# Side-chain substitutions in a minibinder against a DNA-binding transcriptional regulator

The binder covered a mostly helical patch on a DNA-binding transcriptional regulator from Candidatus Nitrosacidococcus. The surface ran from a loop serine, through arginine, asparagine, lysine and histidine side chains, to an alanine and a leucine. An 83-residue minibinder faced it with two helices.

Target sequence: MLIVVYQKRKTMQLTQYTDYSIRVLIYLCIHDKQLATINEIAKSYHISRNHLGKIVHHLALSGYISTARGKGGGMRLSRSPEKIILGEVIRRTEGEIHLAECFSDLHNTCPISAFCQLKGVLYEARNSFFSVLDSYTLADIVKNECNLRCALPASTV

Starting binder sequence: GIPELRRLEREINRAYHAQYDETSAFLDELERRIRAERDPARRERLRRYRRRRDDEFADVGDGMMAAYWRVEARLEAARRAAA

Predicted starting complex, target first:
């Protein structure tokens, strides 16, 4: 079963999956001098190795990171941070973002959805959300690199 | 050949996602129980248990991902040979 990350609750938060995906990309961006391991990242953010395994697999499939197996293995960005568009990452990790029940043909129980102008307004809001995100790269969100490194120290030799 | 390798790739990916869904639900339930536990000693025992299970599940997932990438490497080699 191919499972797109799907959250049945109506929430305005990005999913944990998206949050962790962006955290991995940030870590690899600021610690780019050597390969990083899942254990290293899990320790730095205090998150499950199991969840990160899934994240890393998806990011590698999506072409954002390269992985190497074996001793001295790990992962690194496979694109320049200036070429990693935040909106693209979020689209790949969130799937469809439904601001209302009527965005889903399968789950819509609203009786006025065929006539509802609010649906159109909410579509515009979602498009504006991504329009903003499309204007930022990974490089833009890590420009305070020194402070980030202090909060996320790399593993020592 | 390529069709068989693609089918194997899909099967491994499907099995990985099923294993992940099951194991993440288990870990999420443990996290809820840890937050609800009032006794500090029991809470810490639950935390250690959750970390151990997380490592075990991650090791299984890593094995599945290694198998996936071996198949992907064979697919890439087969595509190059056909070009």
């Amino acid at each position: 079963m191919l499972i797109v990350v799907y959250q049945k609750r109506k929430t305005m938060q990005l999913t944990q999956y998206t949050d962790y995906s962006i955290r991995v990309l940030i870590y690899l961006c600021i610690h780019d001098k050597q390969l990083a391991t899942i254990n290293e990242i899990a320790k730095s953010y205090h998150i499950s190795r199991n969840h990160l395994g899934k994240i890393v697999h998806h990011l590698a499939l999506s072409g954002y990171i390269s992985t190497a197996r074996g001793k001295g293995g790990g992962m690194r960005l496979s694109r320049s941070p200036e070429k990693i568009i935040l909106g693209e990452v979020i689209r790949r990790t969130e799937g469809e973002i439904h601001l209302a029940e009527c965005f889903s043909d399968l789950h819509n129980t609203c009786p006025i959805s065929a006539f509802c102008q609010l649906k159109g307004v909410l579509y515009e809001a979602r498009n504006s959300f991504f329009s903003v995100l499309d204007s930022y790269t990974l490089a833009d969100i890590v420009k305070n690199e020194c402070n980030l490194r202090c909060a996320l120290p790399a593993s020592t030799v | 050949g390529i069709p068989e390798l693609r089918r194997l790739e899909r099967e491994i990916n499907r099995a990985y996602h099923a294993q992940y869904d099951e194991t993440s639900a288990f870990l999420d339930e443990l996290e809820r129980r840890i937050r609800a536990e009032r006794d500090p000693a029991r809470r810490e025992r639950l935390r250690r248990y959750r970390r151990r299970r997380d490592d075990e599940f991650a090791d299984v997932g890593d094995g599945m991902m290694a198998a996936y990438w071996r198949v992907e490497a064979r697919l890439e080699a087969a595509r190059r040979a056909a070009a």

All structures and binding outcomes here were computed, not measured. Each variant carried one substitution and was compared with the baseline, the best design up to that point.

## R50Y

With R50Y introduced into the binder, binding was predicted to improve. Arg50, on binder helix 2, had made no consistent contact with the target, and the tyrosine only grazed target Ser48. So light a contact hardly explains the gain, though removing a positive charge near target Arg49 may have helped. This variant became the baseline.

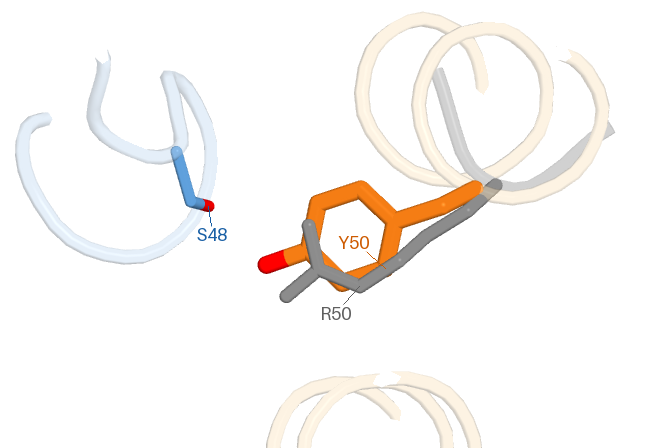
R50Y beside target Ser48, with the old side chain gray, the new one orange and target residues blue. Each close-up shows one of several predicted models, with close polar atoms joined by dashes; the text follows the consensus of the predictions, so the two can differ.

## Y16F

Predicted binding by the Y16F variant trailed that of the baseline. On binder helix 1, Tyr16 had rested against target Lys54 and His57 and hydrogen-bonded to the Lys54 backbone. Phenylalanine kept the packing but, lacking the hydroxyl, lost the bond. The hydrogen bond from binder Tyr20 to target His51 also disappeared. The hydroxyl probably helped position this helix, and Tyr16 stayed.

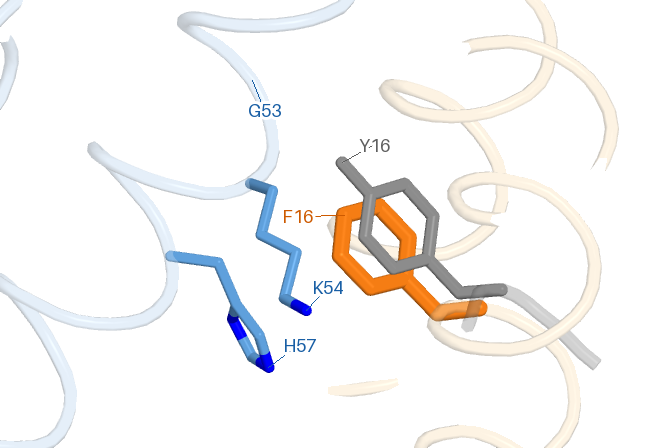
Y16F with target Gly53, Lys54 and His57.

## D55V

With D55V in place, modelled binding was far weaker than for the baseline. Asp55, on binder helix 2, had formed a salt bridge with target Arg49, which valine cannot do. The variant could not be placed reliably on the target, so the lost charge pairing is only a likely cause. Asp55 was retained.

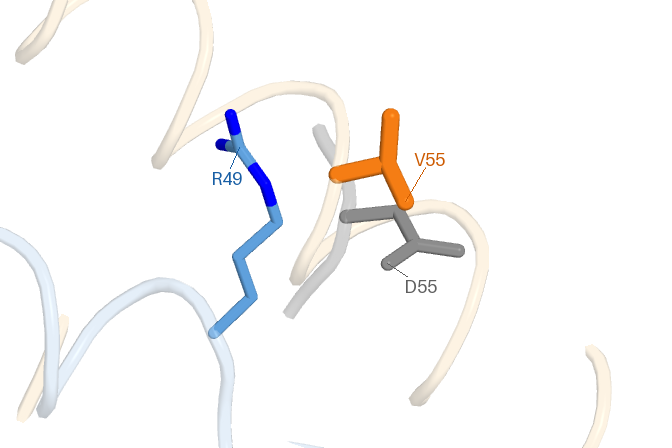
D55V with target Arg49.

## Y20H

Y20H was a roughly neutral change for predicted binding. Tyr20, on binder helix 1, had lain against target Asn50, His51 and Lys54 and hydrogen-bonded to His51. The smaller histidine kept only the Lys54 contact, while binder Leu27 gained one with His51, perhaps compensating in part. The baseline kept Tyr20.

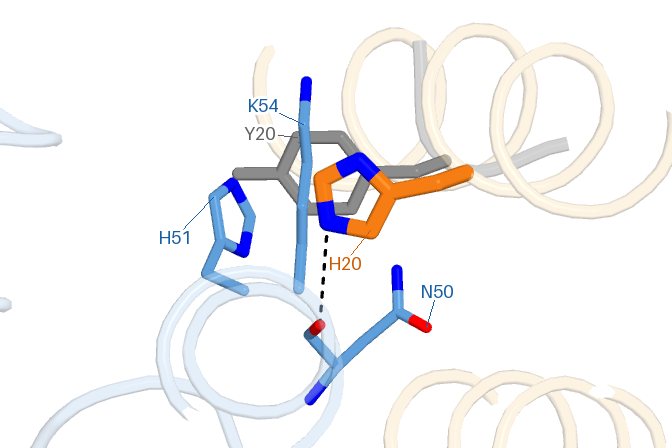
Y20H with target Asn50, His51 and Lys54.

## D55Y

Computationally, the binder carrying D55Y bound very unfavorably compared with the baseline. Tyrosine removed the salt bridge to target Arg49, and again no dependable binding arrangement emerged. A small branched side chain and a large aromatic one had both fared badly, suggesting that the missing carboxylate mattered more than size. The substitution was discarded.

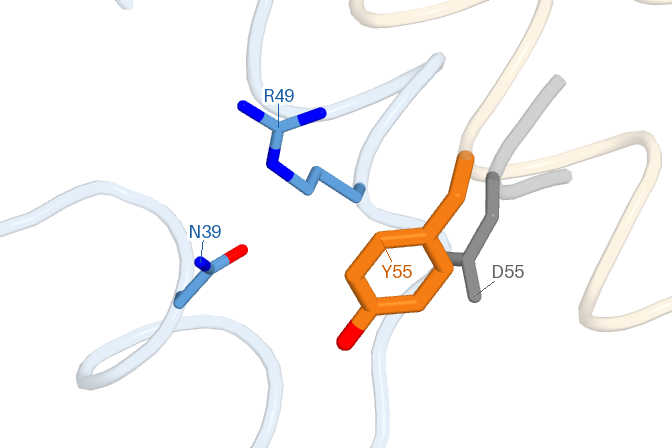
D55Y with target Asn39 and Arg49.

## D54N

When D54N was introduced, predicted binding weakened sharply. Asp54, on binder helix 2, had nestled against target Ser48 and Arg49, hydrogen-bonding to Ser48 and to the backbone of Arg49 and Asn50. The variant's position on the target was uncertain.

Backbone NH groups at the start of a helix are well suited to a carboxylate. Asparagine has nearly the same shape, but it is uncharged and replaces an acceptor oxygen with a donor, which plausibly disrupted this network. Asp54 remained.

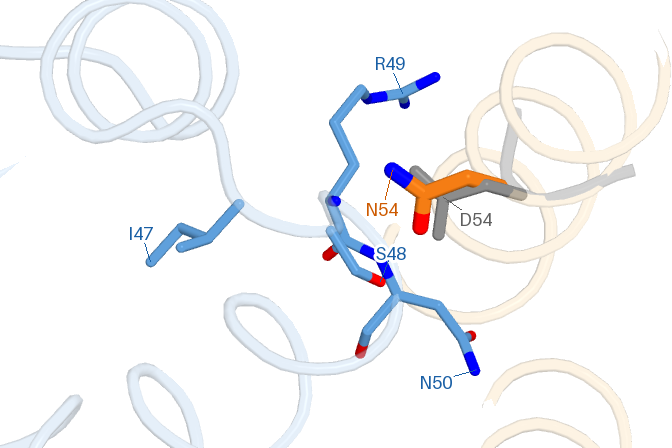
D54N, with the variant laid onto the earlier design's pose, beside target Ile47, Ser48, Arg49 and Asn50.

## M65L

Predicted binding by the M65L variant surpassed that of the baseline. At this site on binder helix 2, methionine and leucine both pressed against target His57, so the contacts alone do not explain the difference. Leucine is less flexible and may have offered the ring a better preorganized nonpolar surface. M65L joined R50Y in the baseline.

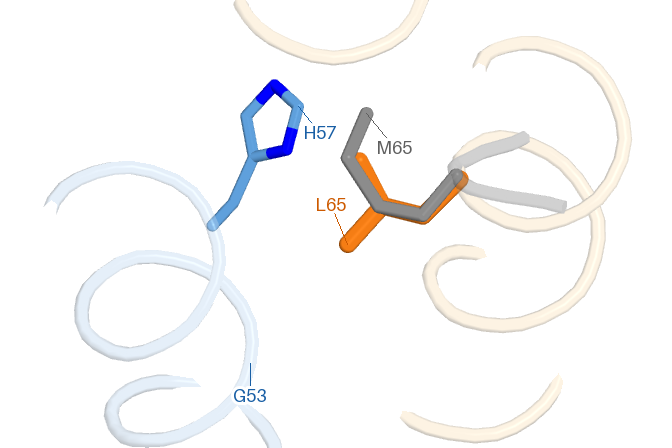
M65L with target Gly53 and His57.

## N13Q

With N13Q in place, modelled binding was about the same as for the baseline. Asn13, on binder helix 1, had brushed target His57. The longer glutamine also reached target Leu61, but both contacts were faint and apparently added little. Asn13 was kept.

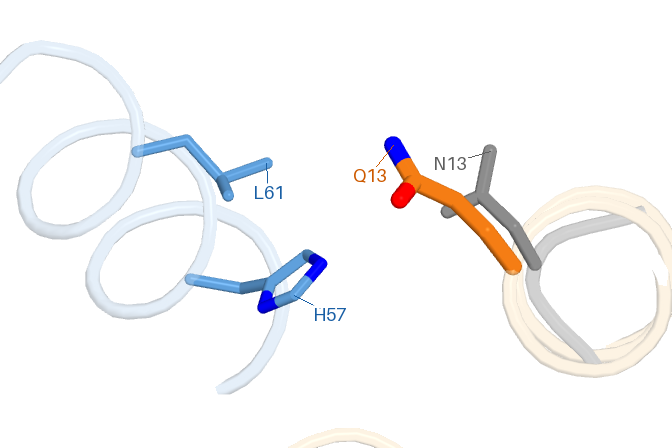
N13Q with target His57 and Leu61.

## W69T

W69T was a large setback for predicted binding. Trp69, on binder helix 2, had covered target His57, Ala60 and Leu61. Threonine lost these contacts and made only a glancing one with target Arg69. It was presumably too small to bury the most nonpolar part of the site as the broad indole ring had. Trp69 stayed.

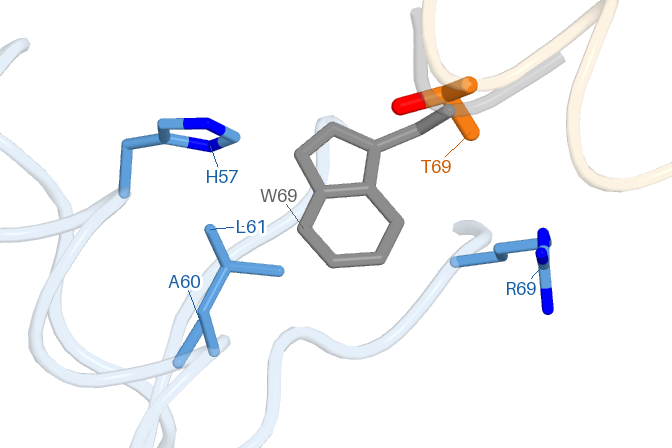
W69T with target His57, Ala60, Leu61 and Arg69.

## L65E

Computationally, the L65E variant bound far less favorably than the baseline. Glutamate still lay against target His57, as leucine had. Elsewhere, binder Tyr16 gained a hydrogen bond to the target Gly53 backbone and binder Leu27 met target His51, while binder Tyr20 lost its bond to His51. The likely cost was partly burying a charge where nonpolar side chains had been comfortable. Leu65 was retained.

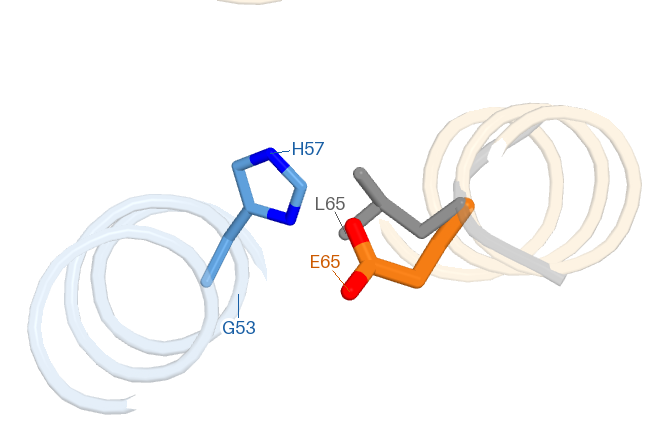
L65E with target Gly53 and His57.

## F57L

Once F57L was introduced, predicted binding weakened greatly. Phe57, on binder helix 2, had only skimmed target Asn50, and leucine did the same, leaving the loss unexplained by the contacts. The ring may have supported the binder's own helix packing. The baseline kept Phe57.

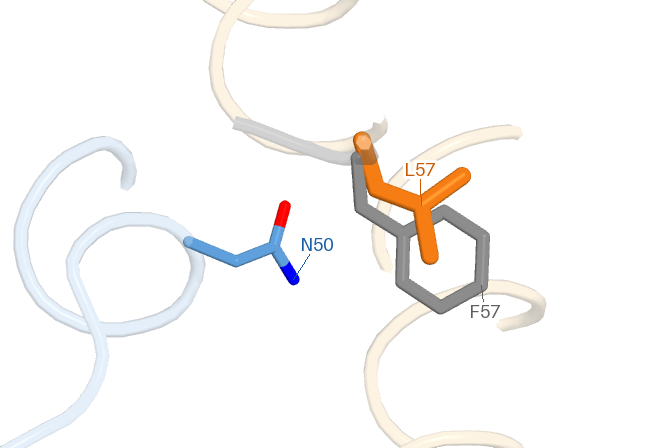
F57L with target Asn50.

## R70K

Predicted binding by the R70K variant resembled that of the baseline. Arg70, on binder helix 2, had made marginal contact with target Arg69, and lysine made no lasting contact. Exchanging one positive side chain for another at the rim seemed to matter little, and the substitution was not adopted.

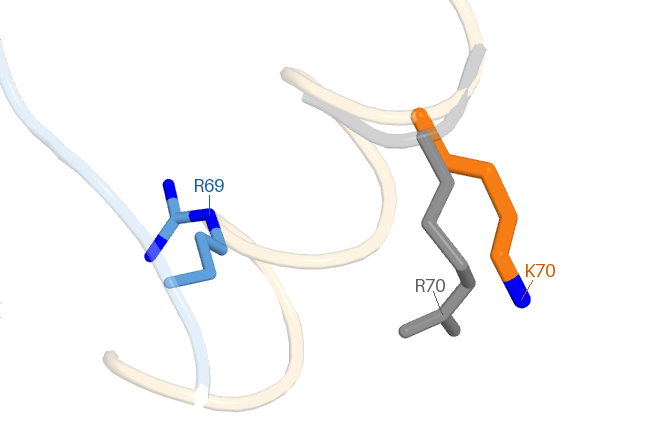
R70K with target Arg69.

## H17D

With H17D in place, modelled binding was stronger than for the baseline. His17, on binder helix 1, had simply leaned against target Lys54, whereas aspartate formed a salt bridge with it. This charge pairing probably outweighed the accompanying loss of a hydrogen bond between binder Asp28 and target His51. H17D was carried forward with R50Y and M65L.

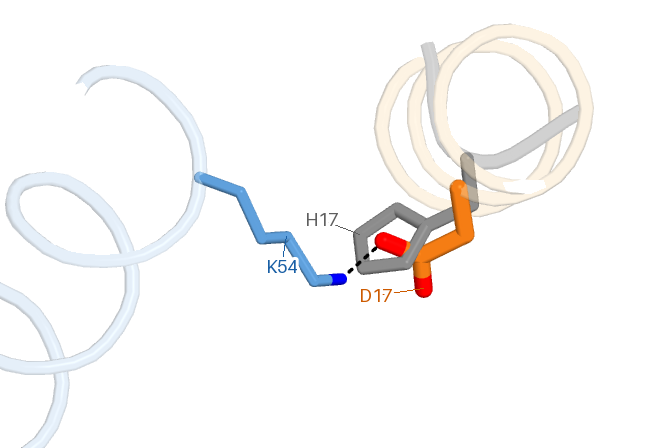
H17D with target Lys54.

## L27I

L27I was an essentially neutral change for predicted binding. Leu27, on binder helix 1, had sat against target Asn50. Its isomer isoleucine made lighter contacts spread over target Ser48, Asn50 and His51, and the bond from binder Asp28 to His51 returned. Either nonpolar shape seemed adequate, and Leu27 stayed.

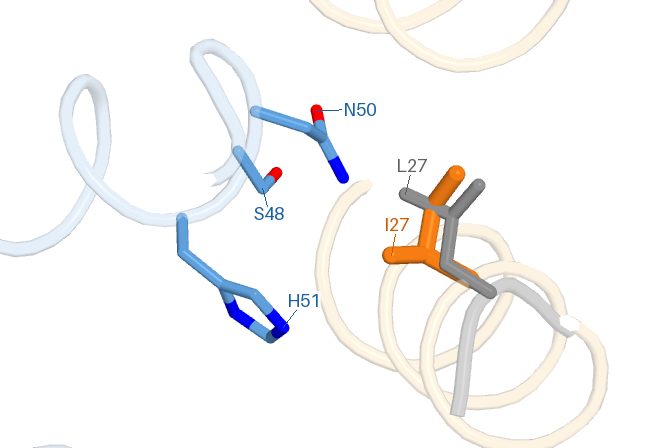
L27I with target Ser48, Asn50 and His51.

## D17E

Computationally, the binder carrying D17E bound comparably to the baseline. Glutamate preserved the salt bridge with target Lys54, and binder Asp28 again bonded to target His51. The flexible lysine could presumably meet either acid, making charge more important than length. Asp17 remained.

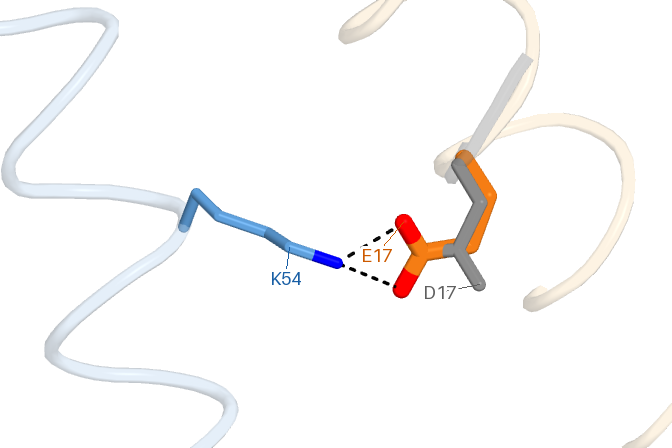
D17E with target Lys54.

## F57Y

With F57Y introduced, predicted binding stayed about the same. In this baseline, binder Phe57 rested against target Asn50. Tyrosine touched it more lightly, and the bond from binder Asp28 to target His51 appeared once more. Set beside the leucine result, this suggested that the position needed an aromatic ring and tolerated a hydroxyl. Phe57 was kept.

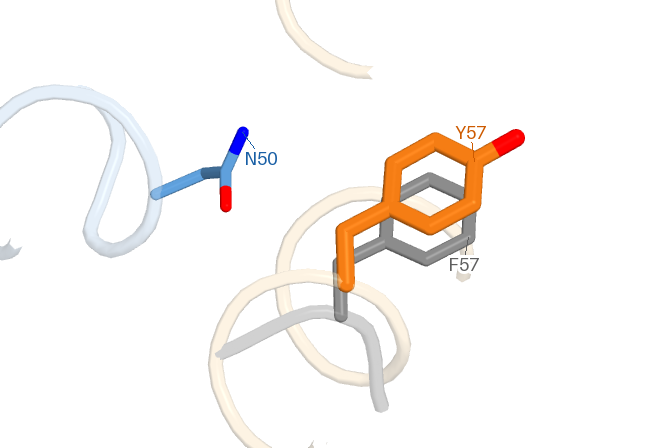
F57Y with target Asn50.

## The final design

The best design combined H17D, R50Y and M65L. It was predicted to bind far better than the starting binder, with a confidently modelled interface.

Final binder sequence: GIPELRRLEREINRAYDAQYDETSAFLDELERRIRAERDPARRERLRRYYRRRDDEFADVGDGMLAAYWRVEARLEAARRAAA

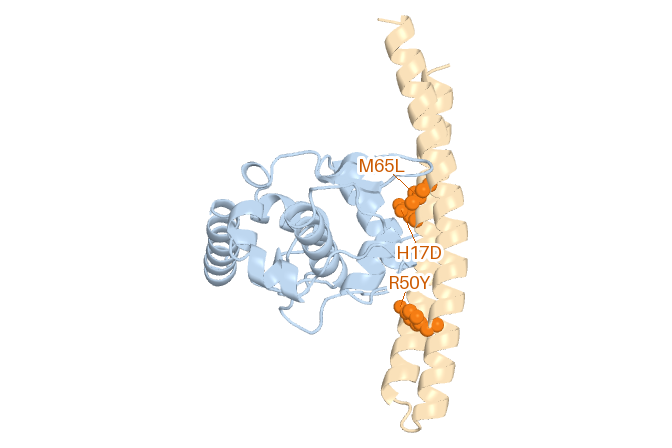
The final complex, with the target pale blue, the binder pale orange and side chains that differ from the start shown as orange spheres.

## What this target wants from a binder

The predictions favored acidic side chains facing the target's basic ones. Binder Asp55 paired with target Arg49, alongside binder Asp59 and Asp62, which were not varied. Binder Asp54 engaged target Ser48 and the adjoining backbone, and either acid at binder position 17 suited target Lys54.

Around target His57, Ala60 and Leu61, they favored nonpolar bulk, supplied by binder Leu65 and Trp69. They also favored the hydroxyl of binder Tyr16, an aromatic ring at binder position 57, and tyrosine over arginine at binder position 50. Binder positions 13, 20, 27 and 70 each tolerated the one alternative tried.

The changes most strongly disfavored in the predictions were removing the charge from binder Asp54 or Asp55, replacing Trp69 with a small residue, putting an acid at position 65 and losing the ring at position 57.